# An antibody Fv at the acidic surface of Immunity protein 22

Target, Immunity protein 22 from Paenibacillus: MNCFEKNVVSVWYGHFASDDELFDYIEINYPEDENEDVFSGFLNDHEIDDFDEDFAEGVFLINGADDDIKDVSYVDSFLFPLLNDLGKIDGKYNSLFFIYDCNTSSLPEKNGDKMRFLATYPYFLNK

Starting Fv: VH: QVQLQESGAEVMKPGASVKISCKATGYIFTHYTMEWVKQRPGHGLEWIGEIEPRDGDTYYNEKFKGKATFTADTSSNTAYMQLSSLTSEDSAVYYCARKRKTFRYWGQGTTLTVSS VL: DIELTQSPATLSVTPGDSVSLSCRASQSVDIRLHWYQQKSHESPRLLIKYASYLVSGIPSRFSGSGSGTDFTLSINSVETEDFGMYFCQQAKSKPFTFGGGTKLEIK

The predicted pose of the binder on its target:
Amino acid sequence: MNCFEKNVVSVWYGHFASDDELFDYIEINYPEDENEDVFSGFLNDHEIDDFDEDFAEGVFLINGADDDIKDVSYVDSFLFPLLNDLGKIDGKYNSLFFIYDCNTSSLPEKNGDKMRFLATYPYFLNK
Amino acid sequence: QVQLQESGAEVMKPGASVKISCKATGYIFTHYTMEWVKQRPGHGLEWIGEIEPRDGDTYYNEKFKGKATFTADTSSNTAYMQLSSLTSEDSAVYYCARKRKTFRYWGQGTTLTVSS
Amino acid sequence: DIELTQSPATLSVTPGDSVSLSCRASQSVDIRLHWYQQKSHESPRLLIKYASYLVSGIPSRFSGSGSGTDFTLSINSVETEDFGMYFCQQAKSKPFTFGGGTKLEIK
């Protein structure tokens, strides 16, 4: 599925045993056989063809969302609605994944998924 | 928006040292390595090495060991490369580049001229 | 160190032509080969990653192929903004190395 949409960021949340396990899940793997599709745990679980991994960012939370996301790209554009939505999560989470210029709100979620969709927000380049 | 801003051009004498900075904005500085690349006319692009800002871990191309020293300051989101014992062979444009898997974002380059 | 040999050194073309640039590695780099464009007075710009994956924002007239030791960057219908230097870079093993470049110039 092609999720491309300019000037939005899609945010996902989850729970991982470590920073390494989060990044192993979200990092795109490039097969040696060029005829095979790229893959990641995230792409496979949510049936996404691709995203720009250089315009996406995973965050393993150590000190809480306020501290750990302060340098996330364009976060000033959506910080308050993001923190409000995070406060409504029923359950534990320690990881966030931000995908820019991609709207993932219509993607399927299945039992046993390692990350769940939180919301899609507009972001602004410069005010 | 990811941006890498390098320090300005330098003119130095042989035997001196110089420190080039690379200030990162628009991303979490400790999540990516910072790469350093040298470009001279006729010699193309040469990888100098890299630093992991999270813990200061470095890796140097053997060709540049003893010449280049990397540091990073996570309070200012700035990476540094010091070049020592300058010679005319060190005259080049020096780039910083952010890497997770590829050199996707590059600084604008710092021109170093070493002459007497 | 893995040596990358690019050919030709210079390629002169008319806008609208289709071209192929070659990069050969001294030993297998699997698909861990990336292509960069560099215009005069600019930083390198990543075009193709992992031999064949087009980077977001790069025009679809660029494509890449190959694995192992032989790699090709193709430009279908060259445009005037495409002239400049093209470099391949291997990321299989440190030290990372770059090819010597191919200069694409307009005839």
């Amino acid at each position: 599925m092609n999720c491309f949409e300019k000037n939005v960021v899609s945010v996902w949340y989850g729970h991982f045993a470590s920073d390494d396990e989060l990044f192993d899940y979200i990092e795109i793997n490039y097969p040696e056989d060029e005829n095979e599709d790229v893959f990641s745990g995230f792409l496979n679980d949510h049936e996404i063809d691709d995203f720009d991994e250089d315009f996406a960012e995973g965050v393993f939370l150590i000190n809480g969302a306020d501290d750990d996301i302060k340098d996330v790209s364009y976060v000033d554009s959506f910080l308050f609605p993001l923190l409000n939505d995070l406060g409504k999560i029923d359950g534990k989470y320690n990881s966030l994944f931000f995908i820019y210029d991609c709207n993932t709100s219509s993607l399927p979620e299945k039992n046993g998924d390692k990350m769940r969709f939180l919301a899609t927000y507009p972001y602004f380049l410069n005010k | 928006q990811v941006q890498l801003q390098e320090s300005g051009a330098e003119v130095m004498k042989p035997g001196a040292s110089v420190k080039i900075s690379c200030k990162a904005t628009g991303y979490i500085f400790t999540h990516y390595t910072m790469e350093w690349v040298k470009q001279r006319p006729g010699h193309g692009l040469e990888w100098i090495g890299e630093i992991e800002p999270r813990d200061g871990d470095t890796y140097y191309n053997e060709k540049f060991k003893g010449k280049a020293t990397f540091t990073a300051d996570t309070s200012s989101n700035t990476a540094y490369m010091q070049l020592s014992s300058l010679t005319s062979e060190d005259s080049a444009v020096y780039y910083c580049a952010r890497k997770r898997k590829t050199f996707r974002y590059w600084g604008q380059g710092t021109t170093l001229t070493v002459s007497s | 160190d893995i040596e990358l040999t690019q050919s030709p050194a210079t390629l002169s073309v008319t806008p609208g032509d289709s071209v192929s640039l070659s990069c050969r590695a001294s030993q297998s780099v699997d698909i861990r080969l990336h292509w960069y464009q560099q215009k005069s007075h600019e930083s390198p710009r990543l075009l193709i990653k992992y031999a064949s994956y087009l980077v977001s924002g790069i025009p679809s007239r660029f494509s890449g192929s190959g694995s192992g030791t032989d790699f090709t960057l193709s430009i279908n219908s060259v445009e005037t903004e495409d002239f400049g230097m093209y470099f391949c870079q291997q990321a299989k093993s440190k030290p990372f190395t770059f090819g010597g470049g191919t200069k694409l110039e307009i005839k």

The site is rich in carboxylates, among them D19, E27, D52, D54 and E57. Between them lie the aromatic rings of F23, Y30 and Y74 and stretches of accessible backbone. The antibody's heavy chain meets the target's E57 strand and S73 loop, while its light chain gathers around target Y30.

Antibody residues are labelled heavy or light and numbered sequentially along each chain. The structures are computed rather than measured, so every effect on binding is a prediction. Each variant is compared with its parent, the best design so far.

## 1. Heavy K101R and light K94Y

With heavy K101R and light K94Y, the modelled interaction gets weaker. In the parent, heavy K101 of CDR-H3 lies against target E27 and hydrogen-bonds to the backbone of target I28, while light K94 has no steady partner. The variant cannot be placed reliably, so the cause remains open.

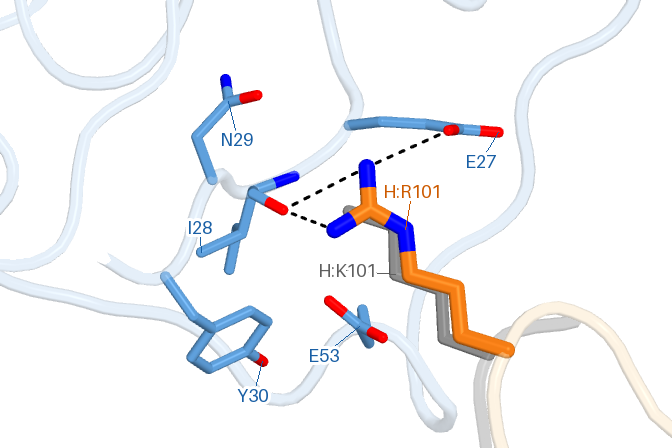
Heavy K101R near target E27 and I28, with the old side chain gray, the new one orange and target residues blue. Here and below, any dashes link polar atoms that lie close in one sampled model; the text goes by what most predictions agree on, which may be fewer bonds.

## 2. Heavy H31R/R100K

Heavy H31R/R100K weakens the modelled interaction. Heavy H31 in CDR-H1 hydrogen-bonds to target E57 and the G58 backbone; heavy R100 in CDR-H3 rests on target F23 and forms a salt bridge with E27. The new contacts are uncertain, but extra positive charge alone appears insufficient on this acidic surface.

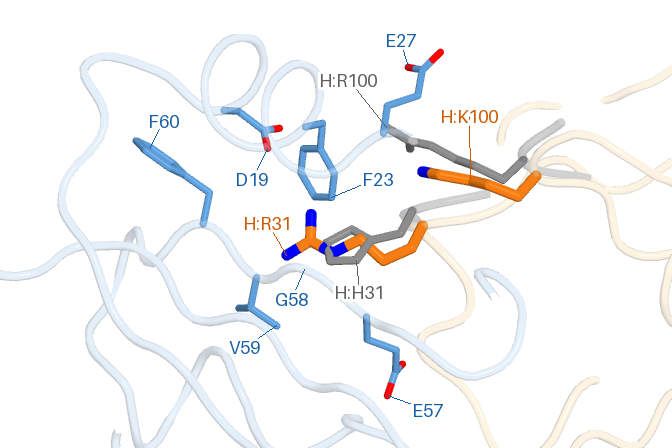
Heavy H31R/R100K with target F23, E27, E57 and G58.

## 3. Light Y53A

The modelled interaction weakens with light Y53A in CDR-L2. The tyrosine packs against target Y30 and V38 and hydrogen-bonds to the E36 backbone. Alanine has neither ring nor hydroxyl, a plausible reason for the loss, although no dependable pose confirms it.

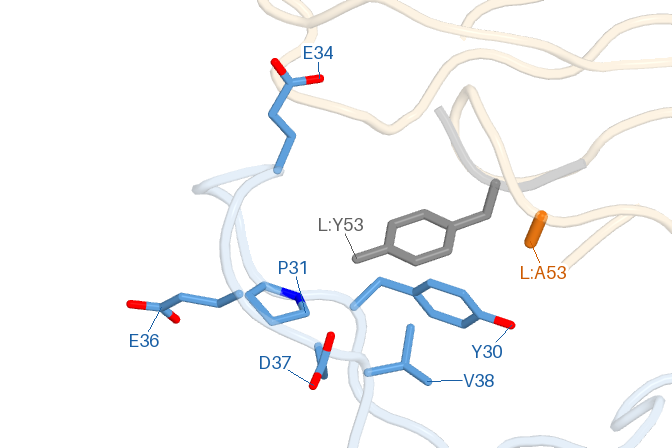
Light Y53A beside target Y30, E36 and V38.

## 4. Heavy R98K

Heavy R98K, at the base of CDR-H3, gives a weaker modelled interaction. The parent's arginine donates a hydrogen bond to the backbone of target D54. Lysine keeps the charge, so arginine's reach or flat guanidinium group may matter, but the variant's placement is too uncertain to tell.

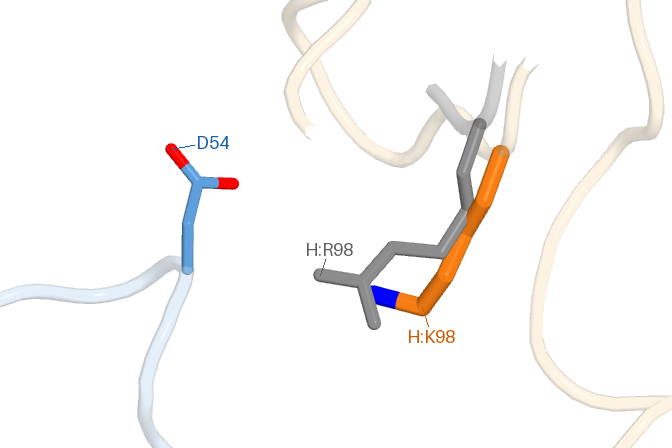
Heavy R98K next to target D54.

## 5. Light I31T/Y50N/Y53R/S56L

Together, light I31T/Y50N/Y53R/S56L weaken the modelled interaction. Light I31, Y50 and Y53 all lean on target Y30 in the parent, and light S56 touches target D52. Polar replacements probably dismantle the packing around that ring, though the pose is unresolved and no edit can be singled out.

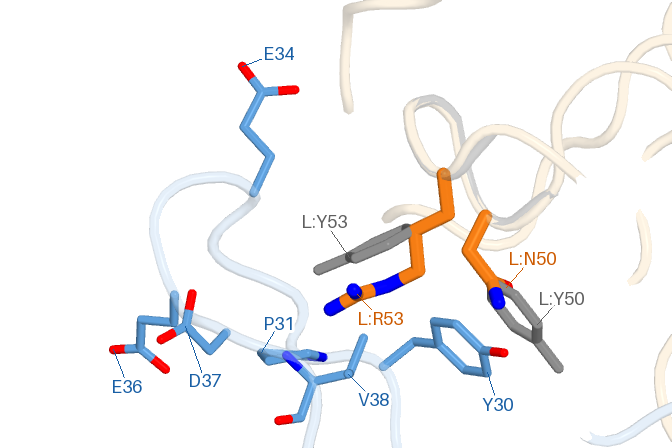
Light Y53R and Y50N, laid onto the parent's pose, near target Y30, E36 and V38.

## 6. Heavy H31L/R100G

Heavy H31L/R100G makes the modelled interaction weaker. Leucine cannot reproduce the histidine's hydrogen bonds to target E57 and G58, and glycine offers no side chain to target F23 or E27. Either loss could matter; the variant yields no trustworthy pose.

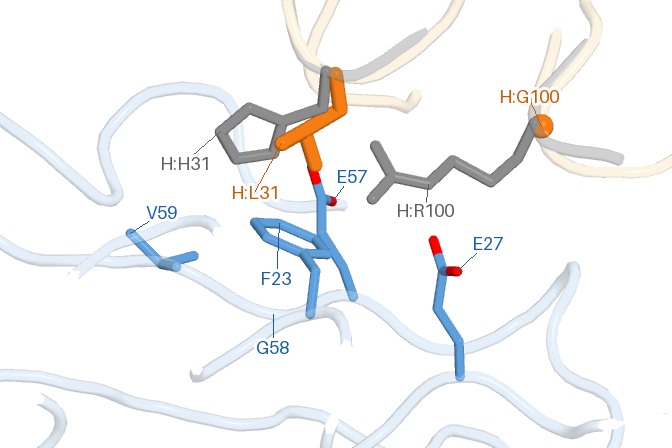
Heavy H31L/R100G, laid onto the parent's pose, with target F23, E27, E57 and G58.

## 7. Heavy Y27R/I28L

Heavy Y27R/I28L leaves the modelled interaction about the same. Where heavy Y27 only grazes the target, arginine packs against target F55, Y74 and Y123 and pairs with D101. Heavy L28 trades isoleucine's contacts with target E57, D71 and V72 for a backbone hydrogen bond to S73.

The pose shifts, bringing heavy F29 into contact while heavy Q1, G26 and H31 lose interactions. Gains and losses seem to cancel, and the starting design remains the parent.

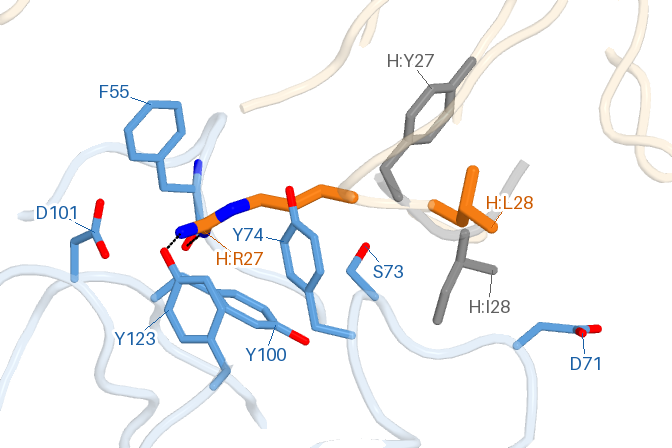
Heavy Y27R/I28L, with the parent laid onto the new pose, among target F55, S73, Y74, D101 and Y123.

## 8. Heavy R54K/K101Q

With heavy R54K/K101Q, the modelled interaction gets stronger. Heavy K54 in CDR-H2 keeps the salt bridge to target D19, and heavy Q101 keeps the hydrogen bond to the target I28 backbone, for which a neutral amide apparently suffices.

Elsewhere, heavy Q1 gains a backbone hydrogen bond to target S73 and light K49 a salt bridge to target E53, while heavy H31 and R98 lose their bonds to target E57 and D54, respectively. These exchanges do not clearly explain the gain. Both edits are carried forward.

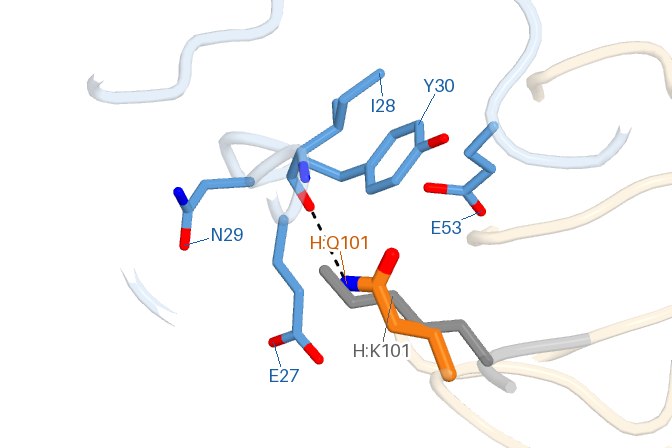
Heavy K101Q beside target E27, I28 and E53.

## 9. Heavy H31N

Heavy H31N strengthens the modelled interaction. In the current parent, histidine touches target F23 and hydrogen-bonds to the F60 backbone. Asparagine retains the packing but bonds to the backbone of target G58, suggesting that a compact amide fits this strand better. The variant becomes the parent.

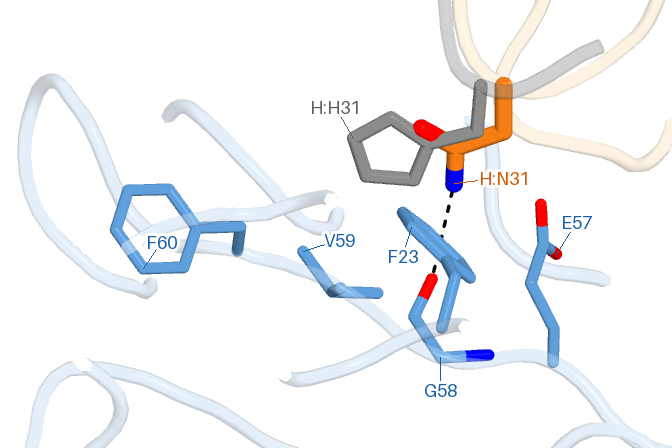
Heavy H31N with target F23, G58 and F60.

## 10. Heavy T102L/Y105I and light I31V/S52Y

Combining heavy T102L/Y105I with light I31V/S52Y weakens the modelled interaction. Heavy I105 loses tyrosine's packing and hydrogen bond at target D54, light V31 no longer reaches target Y30, and heavy Q1 and G26 lose bonds to target S73. Heavy position 102 stays marginal. Light Y52 adds hydrogen bonds to the target backbone at P31, E32 and E34, apparently too little to compensate.

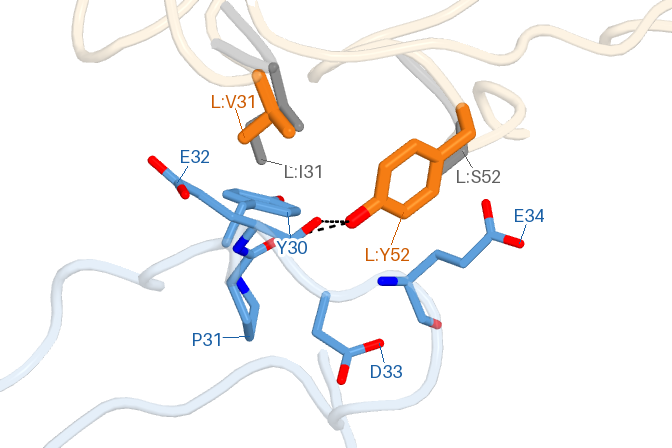
Light I31V/S52Y along target Y30, P31, E32 and E34.

## 11. Heavy K99R

After heavy K99R, the modelled interaction is essentially unchanged. Neither side chain at this CDR-H3 position makes a lasting contact with the target, which fits the neutral result. The lysine stays.

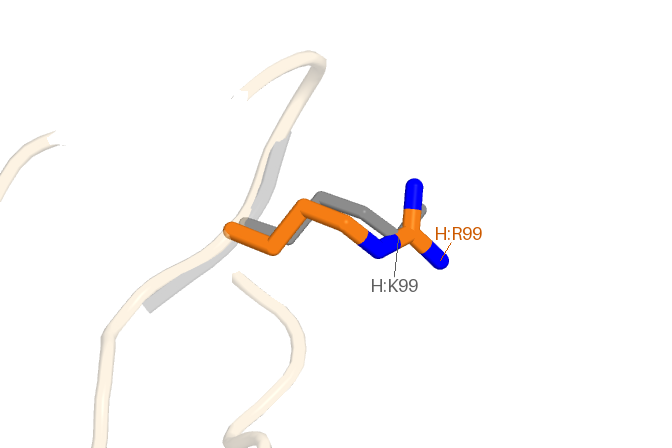
Heavy K99R, with no target residue close enough to be drawn.

## 12. Heavy T30R/Y105F and light R32K/S52K

The modelled interaction grows stronger with heavy T30R/Y105F and light R32K/S52K. Heavy R30 and light K52 hydrogen-bond to the target backbone at F60 and E34, respectively, where their shorter predecessors make little or no contact. Heavy F105 gives up tyrosine's hydrogen bond but still packs against target D54, and light position 32 remains without a steady partner.

The added reach plausibly helps, although no edit is tested alone. All four pass into the new parent.

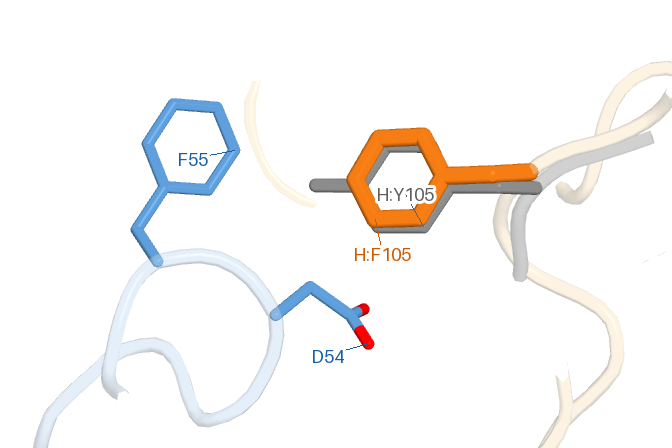
Heavy Y105F beside target D54 and F55.

## 13. Heavy Y27P/R100K

Heavy Y27P/R100K makes the modelled interaction far weaker. Heavy Y27 shares a backbone hydrogen bond with target D71; proline, which lacks an amide hydrogen and restricts the chain, merely brushes target Y74. Heavy K100 leaves target F23 for D54 and the A56 backbone.

The pose shifts, and heavy Q1 and G26 lose their bonds to target S73. Disrupted backbone pairing is a likely cause, but heavy R100K, also present in variant 2, may contribute.

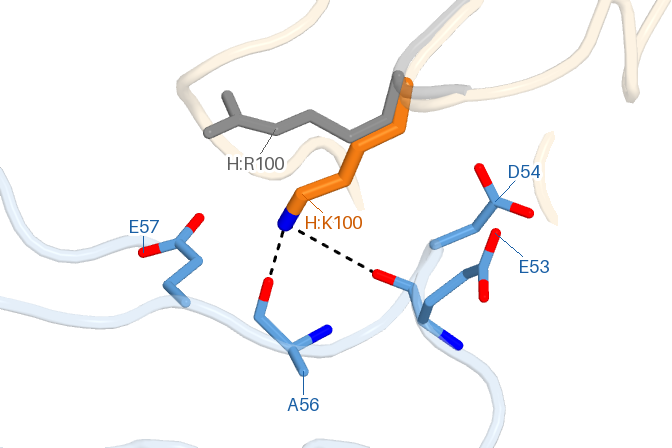
Heavy R100K, with the parent laid onto the new pose, near target D54 and A56.

## 14. Heavy T102L and light Y50W

Pairing heavy T102L with light Y50W gives a weaker modelled interaction. Tryptophan packs against target Y30 as tyrosine does, and heavy position 102 only exchanges a glancing contact with target D54 for one with E53. Heavy R30 even gains a salt bridge to target D68, so the contacts do not explain the decline.

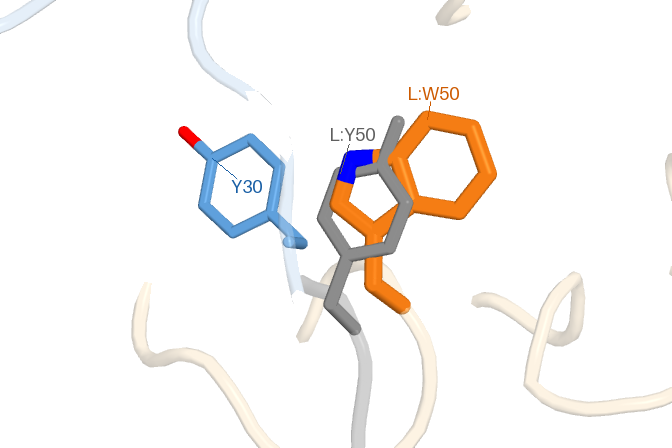
Light Y50W against target Y30.

## 15. Heavy M34I/E52N and light D30G/F96L

The modelled interaction holds about level with heavy M34I/E52N and light D30G/F96L. Of these positions, only light D30 steadily touches the target, lying against the like-charged target E32. Glycine removes the charge but also most of the contact, and the effects may offset each other. The parent is retained.

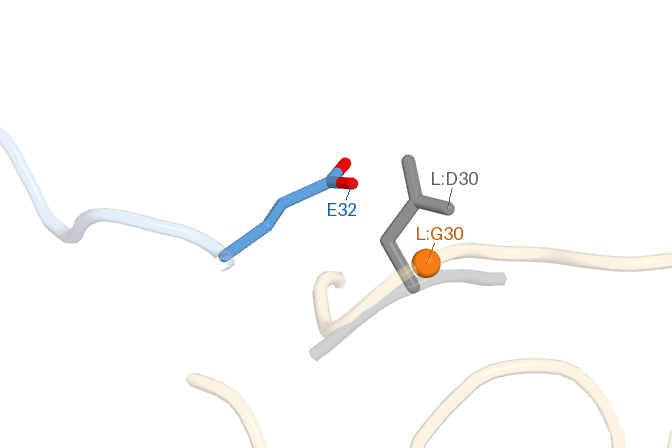
Light D30G near target E32.

## What the target asks of a binder

The best design is variant 12, carrying heavy T30R/H31N/R54K/K101Q/Y105F and light R32K/S52K. Its modelled interaction is far stronger than that of the starting Fv, and its interface is predicted with confidence.

Final Fv: VH: QVQLQESGAEVMKPGASVKISCKATGYIFRNYTMEWVKQRPGHGLEWIGEIEPKDGDTYYNEKFKGKATFTADTSSNTAYMQLSSLTSEDSAVYYCARKRQTFRFWGQGTTLTVSS VL: DIELTQSPATLSVTPGDSVSLSCRASQSVDIKLHWYQQKSHESPRLLIKYAKYLVSGIPSRFSGSGSGTDFTLSINSVETEDFGMYFCQQAKSKPFTFGGGTKLEIK

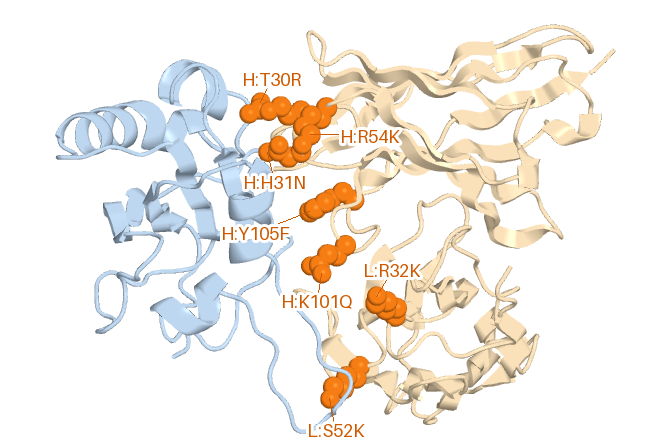
The whole final complex, with the target pale blue, the binder pale orange and side chains that differ from the start as orange spheres.

Although the site is acidic, the predictions favor well-placed hydrogen bonds to its backbone over positive charge as such. Amides suit heavy 31 and 101, facing target G58 and I28, and long basic side chains at heavy 30 and light 52 reach target F60 and E34. Of these choices, only heavy N31 is supported by an isolated edit. Salt bridges join heavy K54 and R104 to target D19 and D54.

For packing, the predictions favor light I31, Y50 and Y53 around target Y30, heavy R100 on target F23, and an aromatic ring at heavy 105 against target D54. They also favor a CDR-H1 backbone free to pair with target D71 and S73. They argue against stripping away this packing and, on the evidence of combined edits, against proline at heavy 27 or tryptophan at light 50. Even lysine for arginine calls for care: it accompanies a stronger modelled interaction at heavy 54, but a weaker one at heavy 98 and 100.